Researcher: The target is a DUF1292 domain-containing protein from Bacillales, possibly just one domain of it: MKKRIKVTIADFTHLTENLNNPEELALYEAANGNTYDAEIEHDGYAIVDVTDEDYIELAPGEYQLMIEEWTNAGQIGERTLQTMSDPADDKALLYRTVDKEGTEIQAPQSLPKQVVELVANTWFGKKAKKIEE

The starting binder is an antibody Fv, with heavy (HC) and light (LC) chains each numbered sequentially: VH: DVQLQESGPSLVKPSQTLSLTCSVTGDSVGFKSWSWIRKFPGNRLEYMGYVNLKGEISYNPSLKSRISITRDTSKNQYYLDLNSVTTEDTATYYCANERLDYWGQGTLVTVSA VL: DIVLTQSPATLSVTPGNSVSLSCRASQSVGNVLHWYQQKSHESPRLLIKYASTLESGIPSRFSGSGSGTDFTLSINSVETEDFGMYFCQQSSSEPKTFGGGTKLEIK

Co-folded model of the target and the binder:
């Protein structure tokens, strides 16, 4: 089963040492920063089809898993803060508030991860439990 | 279009080292992981191990003390060495990519006195 | 090691008929189970990946199903070029292992 990942290569040294196929290096460079569906191997390496004909291999630490489900991130009263990975922006989370039945009170918004953490800790998280919406 | 081709001796004496080369065209040894597999008489297949794009190796535990997989990215080749062979190592040896969707044609290696 | 047991060992079929080949794993492999065809004097050829995903270039008469420990490769309307050996292979747990194979032969 494939998992949604974002390519996050910080060190290209092992790739740039291999000079016999610069077209292959270009595939890694072009994929970096983008999201893909990946096959995750037993050893933690991810395999990503970047074109119909080619794939790349990513070591642990060269990709991050995208969360594809709403995760509870905090609570204030009977309202629950939920977050999910933003498929459009890897530095952001989708953020919403649901009632006790799971019904959306606030439509999802895309906010930087650091802002979502601040909101969760200050307004809707465990520290912000007394703030009413 | 990826192609793999095994080369090396077809006959090896017991106690010697079996050494094979896989030559790769249409893809880069340095950017992918590459495997060795063997098929014994009687159609039993055994996955032997791989070398990955960082040069790290993983071996089947049944072979760990005898097997070595190495590569030369400038020649676009990778290699199998199997030490201290016996007649039970007689098999057809295949090289293949990580996904096991591209295989070499195979080379029969007979271990006989 | 995960043992993959294929049955039957040999399957005789008249071209045009449909067949199913079985692969049973000694412990769950999830869906990380692949199917290969190998004809005489040829290398293995990947047919089905992840239990049910048809490899590019493989005829649609091939299909795969199953998860966990029980897997099936199906060939709808067998053609003469389909005769040969069929292997299942798991990559869920190290080391990767292969089944003992099913020989598909002309009746």
């Amino acid at each position: 089963m494939k998992k949604r990942i974002k390519v996050t290569i910080a060190d290209f040294t092992h790739l740039t040492e291999n000079l016999n196929n610069p077209e292959e290096l270009a595939l890694y460079e072009a994929a970096n920063g983008n999201t893909y569906d990946a096959e995750i191997e037993h050893d933690g390496y991810a395999i990503v089809d970047v074109t119909d004909e080619d794939y790349i291999e990513l070591a642990p630490g060269e990709y991050q898993l995208m969360i594809e489900e709403w995760t509870n991130a905090g609570q204030i009263g009977e309202r629950t803060l939920q977050t999910m990975s933003d498929p459009a922006d890897d530095k952001a989370l989708l953020y919403r508030t649901v009632d006790k039945e799971g019904t959306e009170i606030q439509a999802p918004q895309s906010l930087p991860k650091q802002v979502v953490e601040l909101v969760a800790n200050t307004w809707f998280g465990k520290k912000a439990k007394k703030i009413e919406e | 279009d990826v192609q793999l081709q095994e080369s090396g001796p077809s006959l090896v004496k017991p106690s010697q080292t079996l050494s094979l080369t896989c030559s790769v065209t249409g893809d880069s040894v340095g950017f992918k992981s590459w495997s060795w597999i063997r098929k014994f008489p009687g159609n039993r297949l055994e996955y032997m191990g791989y070398v990955n794009l960082k040069g790290e190796i993983s071996y089947n535990p049944s072979l760990k003390s005898r097997i070595s997989i190495t590569r030369d990215t400038s020649k676009n080749q990778y290699y199998l060495d199997l030490n201290s062979v016996t007649t039970e190592d007689t098999a057809t040896y295949y090289c293949a990519n990580e996904r096991l969707d591209y295989w070499g044609q195979g080379t029969l290696v007979t271990v006989s006195a | 090691d995960i043992v993959l047991t294929q049955s039957p060992a040999t399957l005789s079929v008249t071209p045009g008929n449909s067949v199913s080949l079985s692969c049973r794993a000694s412990q769950s492999v999830g869906n990380v189970l692949h199917w290969y065809q190998q004809k005489s004097h040829e290398s293995p050829r990947l047919l089905i990946k992840y239990a049910s995903t048809l490899e590019s270039g493989i005829p649609s008469r091939f299909s795969g199903s199953g998860s966990g420990t029980d897997f099936t490769l199906s060939i709808n309307s067998v053609e003469t070029e389909d005769f040969g050996m069929y292997f299942c292979q798991q990559s869920s747990s190290e080391p990767k292992t292969f089944g003992g194979g099913t020989k598909l032969e002309i009746k």

What is the site like?

Modeller: It spans a helical patch around His14, Leu15 and Glu24, strands carrying Glu39, Glu41, Tyr45, Ile47, Asp49, Tyr55 and Glu57, and nearby loops. Acidic side chains lie among hydrophobic ones. All structures and binding effects here are computed from modelled interfaces, not measured.

Researcher: What does HC N52Y/R99W do?

Modeller: It is predicted to be very harmful, leaving no reliable pose. In the baseline, HC Asn52 hydrogen-bonds to target Tyr45, while HC Arg99 in CDR-H3 forms salt bridges with Glu39 and Asp49 and rests against Ile47 and Tyr55. Tryptophan cannot supply that charge, but either replacement could be responsible.

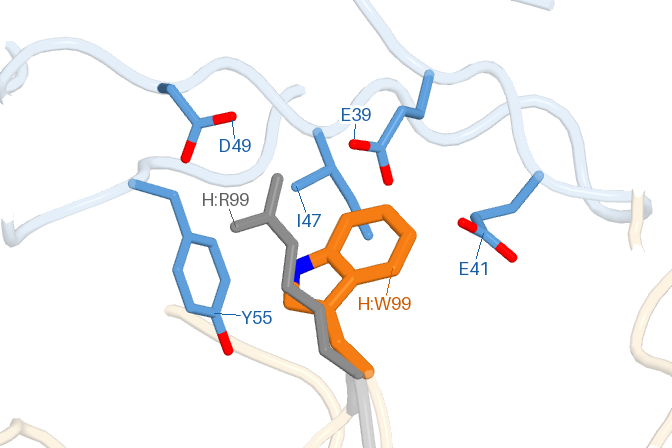
HC R99W overlaid on the earlier pose near Glu39 and Asp49, with the old side chain gray, the new orange and target residues blue. The close-ups each come from a single predicted structure, whose polar contacts are dashed; the text counts only contacts that most of the models share.

Researcher: And HC I57T with LC V32I?

Modeller: This variant is far less likely to bind, by the model, which finds no convincing placement. Neither original residue, in CDR-H2 and CDR-L1 respectively, touches the target consistently, so contacts don't explain it.

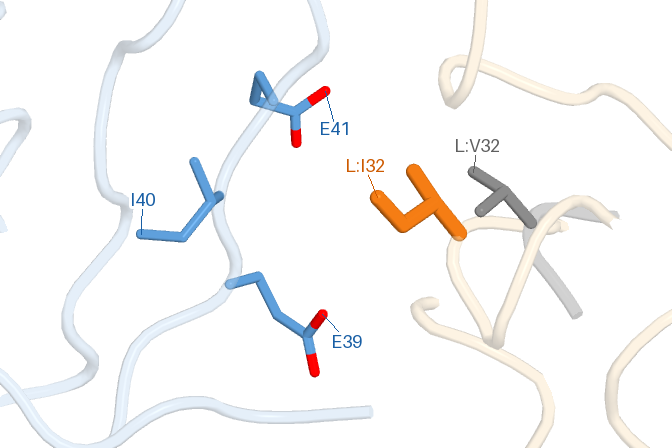
LC V32I with target Glu39, Ile40 and Glu41.

Researcher: What about HC R99K?

Modeller: It is predicted to bind more weakly, and its pose is uncertain. Lysine keeps the charge, so Arg99's broad guanidinium group probably matters for reaching both Glu39 and Asp49.

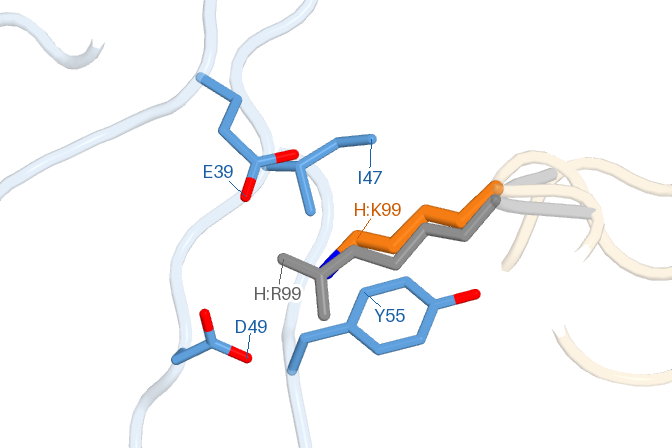
HC R99K overlaid on the earlier pose near target Glu39, Ile47, Asp49 and Tyr55.

Researcher: How does LC Y50L fare?

Modeller: The modelled interface deteriorates sharply, with no dependable pose. LC Tyr50 in CDR-L2 lies against target Glu39, and a shorter, wholly nonpolar leucine may suit that acid poorly.

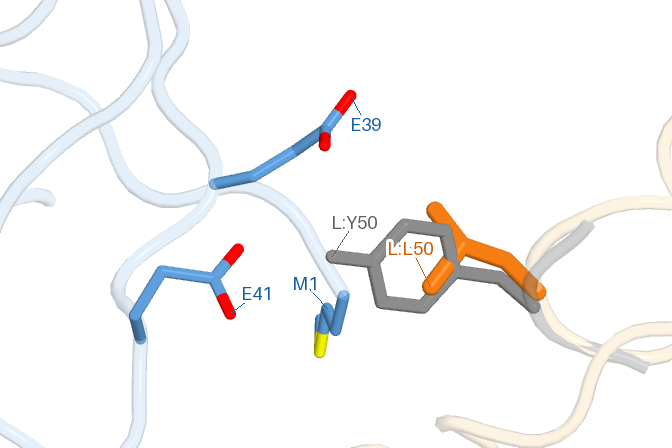
LC Y50L overlaid on the earlier pose near target Met1, Glu39 and Glu41.

Researcher: What happens with HC G30I/S33V?

Modeller: It is expected to be a much weaker binder, and the model cannot place it confidently. In CDR-H1, Gly30's backbone hydrogen-bonds to target Asn18, and Ser33 bonds to Glu57 through both backbone and hydroxyl. Valine lacks that hydroxyl and isoleucine adds bulk, though their effects can't be separated here.

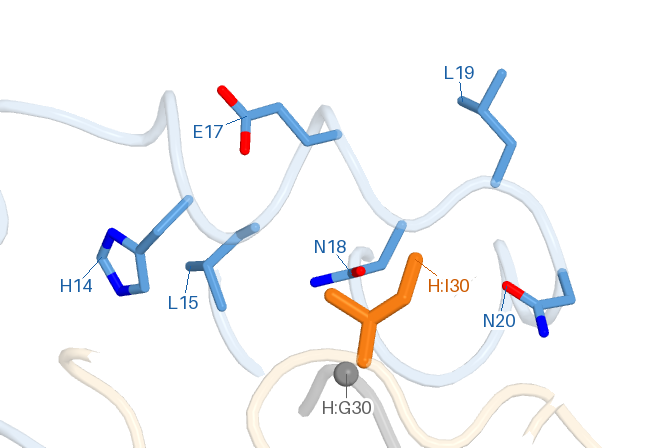
HC G30I overlaid on the earlier pose near target His14, Leu15 and Asn18.

Researcher: And HC G30R alone?

Modeller: It is predicted to be very harmful, with no settled pose. Glycine's close approach to target Asn18 may leave no room for a large side chain, or may require a backbone shape that other residues resist.

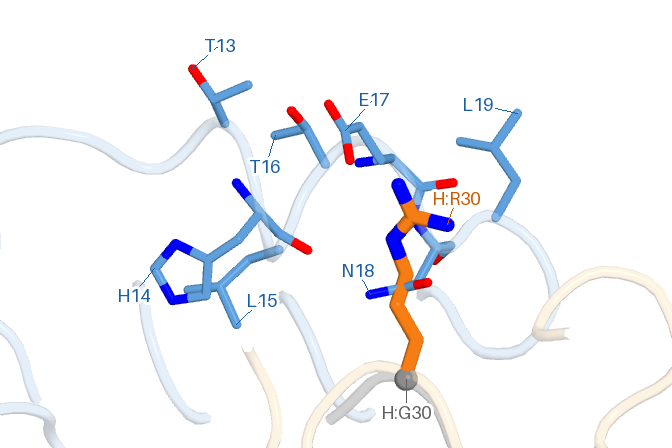
HC G30R overlaid on the earlier pose near target His14, Glu17 and Asn18.

Researcher: What of HC R99I with LC S92Y?

Modeller: The variant is predicted to bind far more weakly, without a trustworthy pose. Isoleucine cannot make Arg99's salt bridges, but tyrosine also enlarges a CDR-L3 residue that only grazes target His42, so both may contribute.

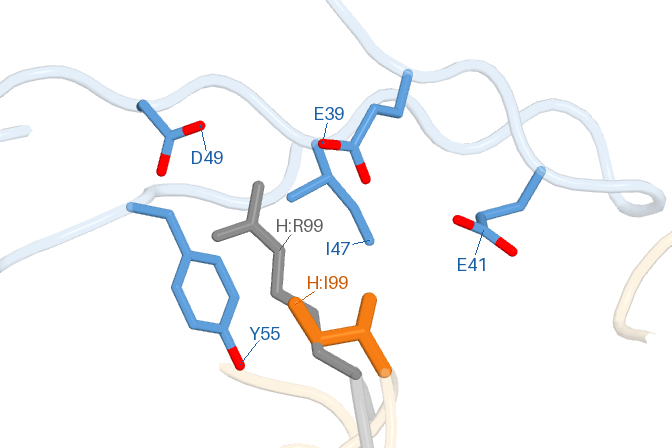
HC R99I overlaid on the earlier pose near target Glu39, Ile47 and Asp49.

Researcher: How about HC K54R?

Modeller: The modelled interface improves, making this the baseline. Like lysine, this CDR-H2 arginine lies against target His14 and pairs with Glu62. Elsewhere, HC Phe31 gains contact with Leu19, while HC Thr73 loses its hydrogen bond to Asn18. Arginine's flat tip may fit the histidine better, though the contacts don't establish that.

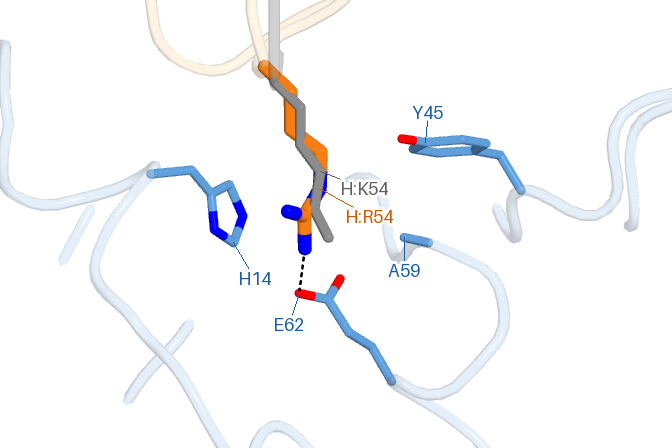
HC K54R with target His14, Tyr45, Ala59 and Glu62.

Researcher: What does LC V32Q do?

Modeller: It is predicted to be harmless but no help, so it isn't kept. Valine has no steady contact, and glutamine merely brushes target Ile40. The Phe31 contact with Leu19 and a hydrogen bond from LC Tyr50 to Glu39 disappear at no evident cost.

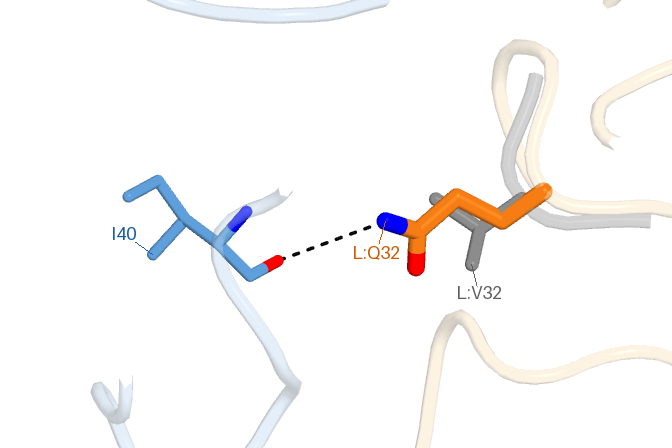
LC V32Q with target Ile40.

Researcher: And HC Y50K?

Modeller: It is more likely to bind, by the model, and is carried forward. Tyrosine in CDR-H2 hydrogen-bonds to target Asp43, whereas lysine hardly reaches it. Direct contacts don't explain the gain, but positive charge near this acidic surface might.

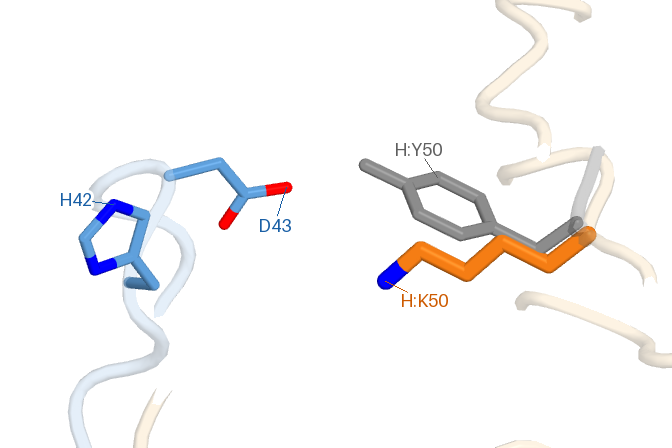
HC Y50K with target His42 and Asp43.

Researcher: What happens with HC E98V?

Modeller: It is predicted to be helpful and joins the baseline. Glu98 in CDR-H3 touches target Ile47 but puts a negative charge beside Glu41. Valine sits against Glu41, Ile47 and Tyr55, probably relieving repulsion while covering nonpolar surface. HC Lys50 now forms a salt bridge with Glu41 and HC Arg54 hydrogen-bonds to His14, although HC Phe31 and Leu53 lose some packing.

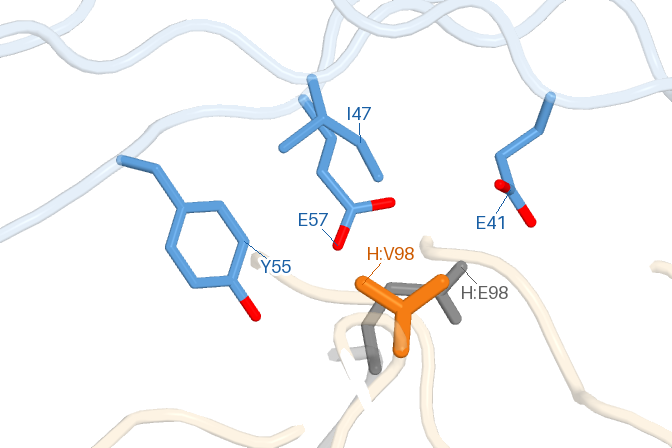
HC E98V with target Glu41, Ile47, Tyr55 and Glu57.

Researcher: What about HC K32Y?

Modeller: It is expected to be a weaker binder, so lysine stays. Both side chains lie against target Tyr55, but tyrosine gives up this CDR-H1 position's salt bridges with Glu24 and Asp54. New hydrogen bonds from HC Ser28 to Glu24 apparently don't compensate.

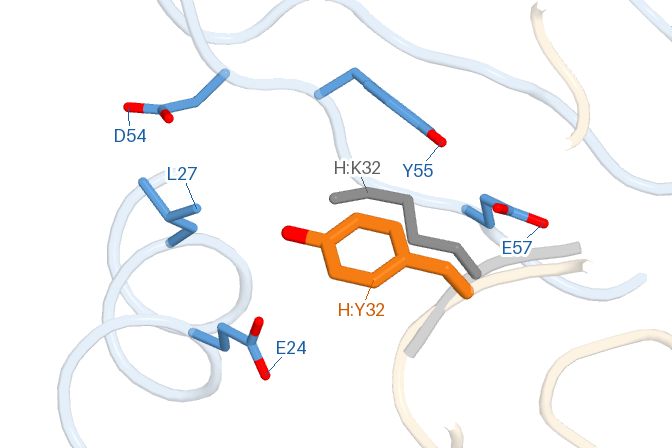
HC K32Y with target Glu24, Asp54 and Tyr55.

Researcher: How does LC Y50R fare?

Modeller: The predicted effect is neutral, and the baseline stands. Tyrosine here touches target Lys2 and Glu39 and hydrogen-bonds to the latter. Arginine makes a salt bridge with Glu39, but brings like charge near Lys2, and HC Arg99 loses its own bridge to Glu39. These effects plausibly cancel.

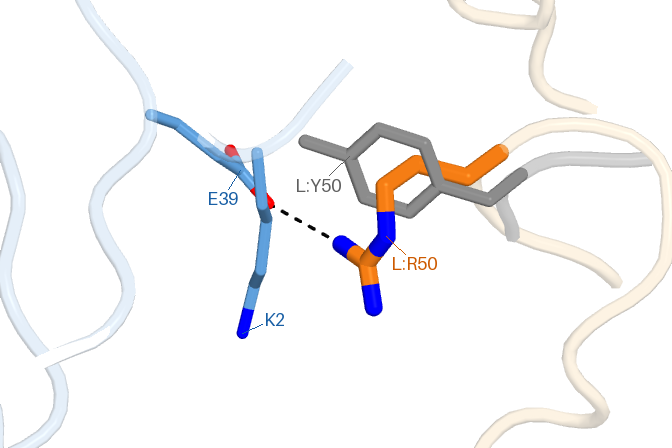
LC Y50R with target Lys2 and Glu39.

Researcher: And HC F31L with LC V32Q?

Modeller: This variant is predicted to bind more tightly and becomes the baseline. Phe31 in CDR-H1 contacts target Leu15, Leu19, Asn21, Glu24 and Tyr28. The smaller leucine gives up Asn21 and Tyr28 and adds Asn18. The loop seems to resettle: HC Ser28 bonds to Asn20 and Glu24, and Gly30 to His14, while Lys32 loses its bridge to Glu24. LC Gln32 makes no steady contact and was neutral earlier, which points toward leucine, but no variant isolates F31L.

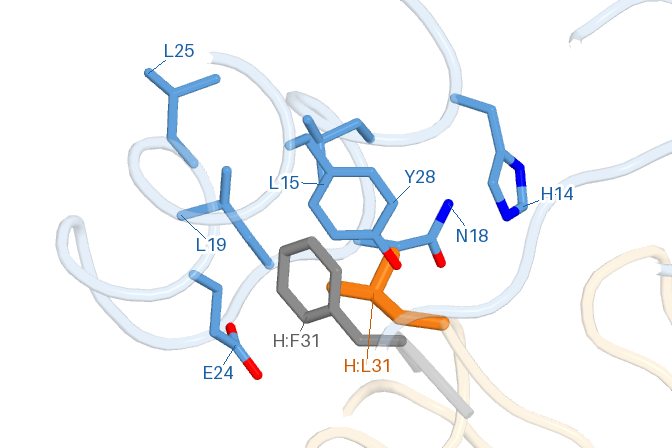
HC F31L with target Leu15, Asn18, Leu19, Glu24 and Tyr28.

Researcher: Which design is best overall?

Modeller: That one, carrying HC F31L/Y50K/K54R/E98V and LC V32Q. It has a confidently modelled interface and is expected to be a much stronger binder than the start: VH: DVQLQESGPSLVKPSQTLSLTCSVTGDSVGLKSWSWIRKFPGNRLEYMGKVNLRGEISYNPSLKSRISITRDTSKNQYYLDLNSVTTEDTATYYCANVRLDYWGQGTLVTVSA VL: DIVLTQSPATLSVTPGNSVSLSCRASQSVGNQLHWYQQKSHESPRLLIKYASTLESGIPSRFSGSGSGTDFTLSINSVETEDFGMYFCQQSSSEPKTFGGGTKLEIK

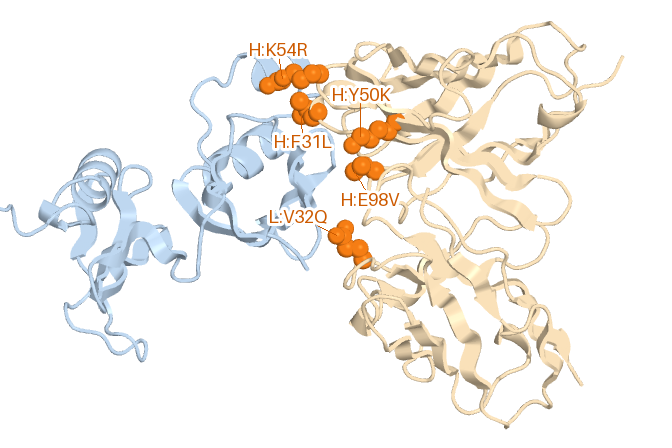
The final complex, with the target pale blue, the binder pale orange and changed side chains as orange spheres.

Researcher: What does this target want from a binder?

Modeller: The predictions favor positive charges facing its acids: HC Arg99 at Glu39 and Asp49, HC Lys50 at Glu41 and Asp43, and HC Arg54 at Glu62 and His14. They also favor keeping HC Lys32 beside Tyr55.

Compact hydrophobic residues appear to suit the nonpolar patches, with HC Val98 against Ile47 and, less certainly, HC Leu31 against Leu15 and Leu19. LC position 50 seems to need a long side chain with a polar tip near Glu39. HC Ser33 keeps its hydrogen bonds to Glu57, though its role is not tested alone.

The predictions argue against bulk at HC Gly30, an acid at HC position 98, and replacing HC Arg99, even with lysine. Extra positive charge may bring nothing where it neighbours Lys2 or competes for an acid that already has a partner.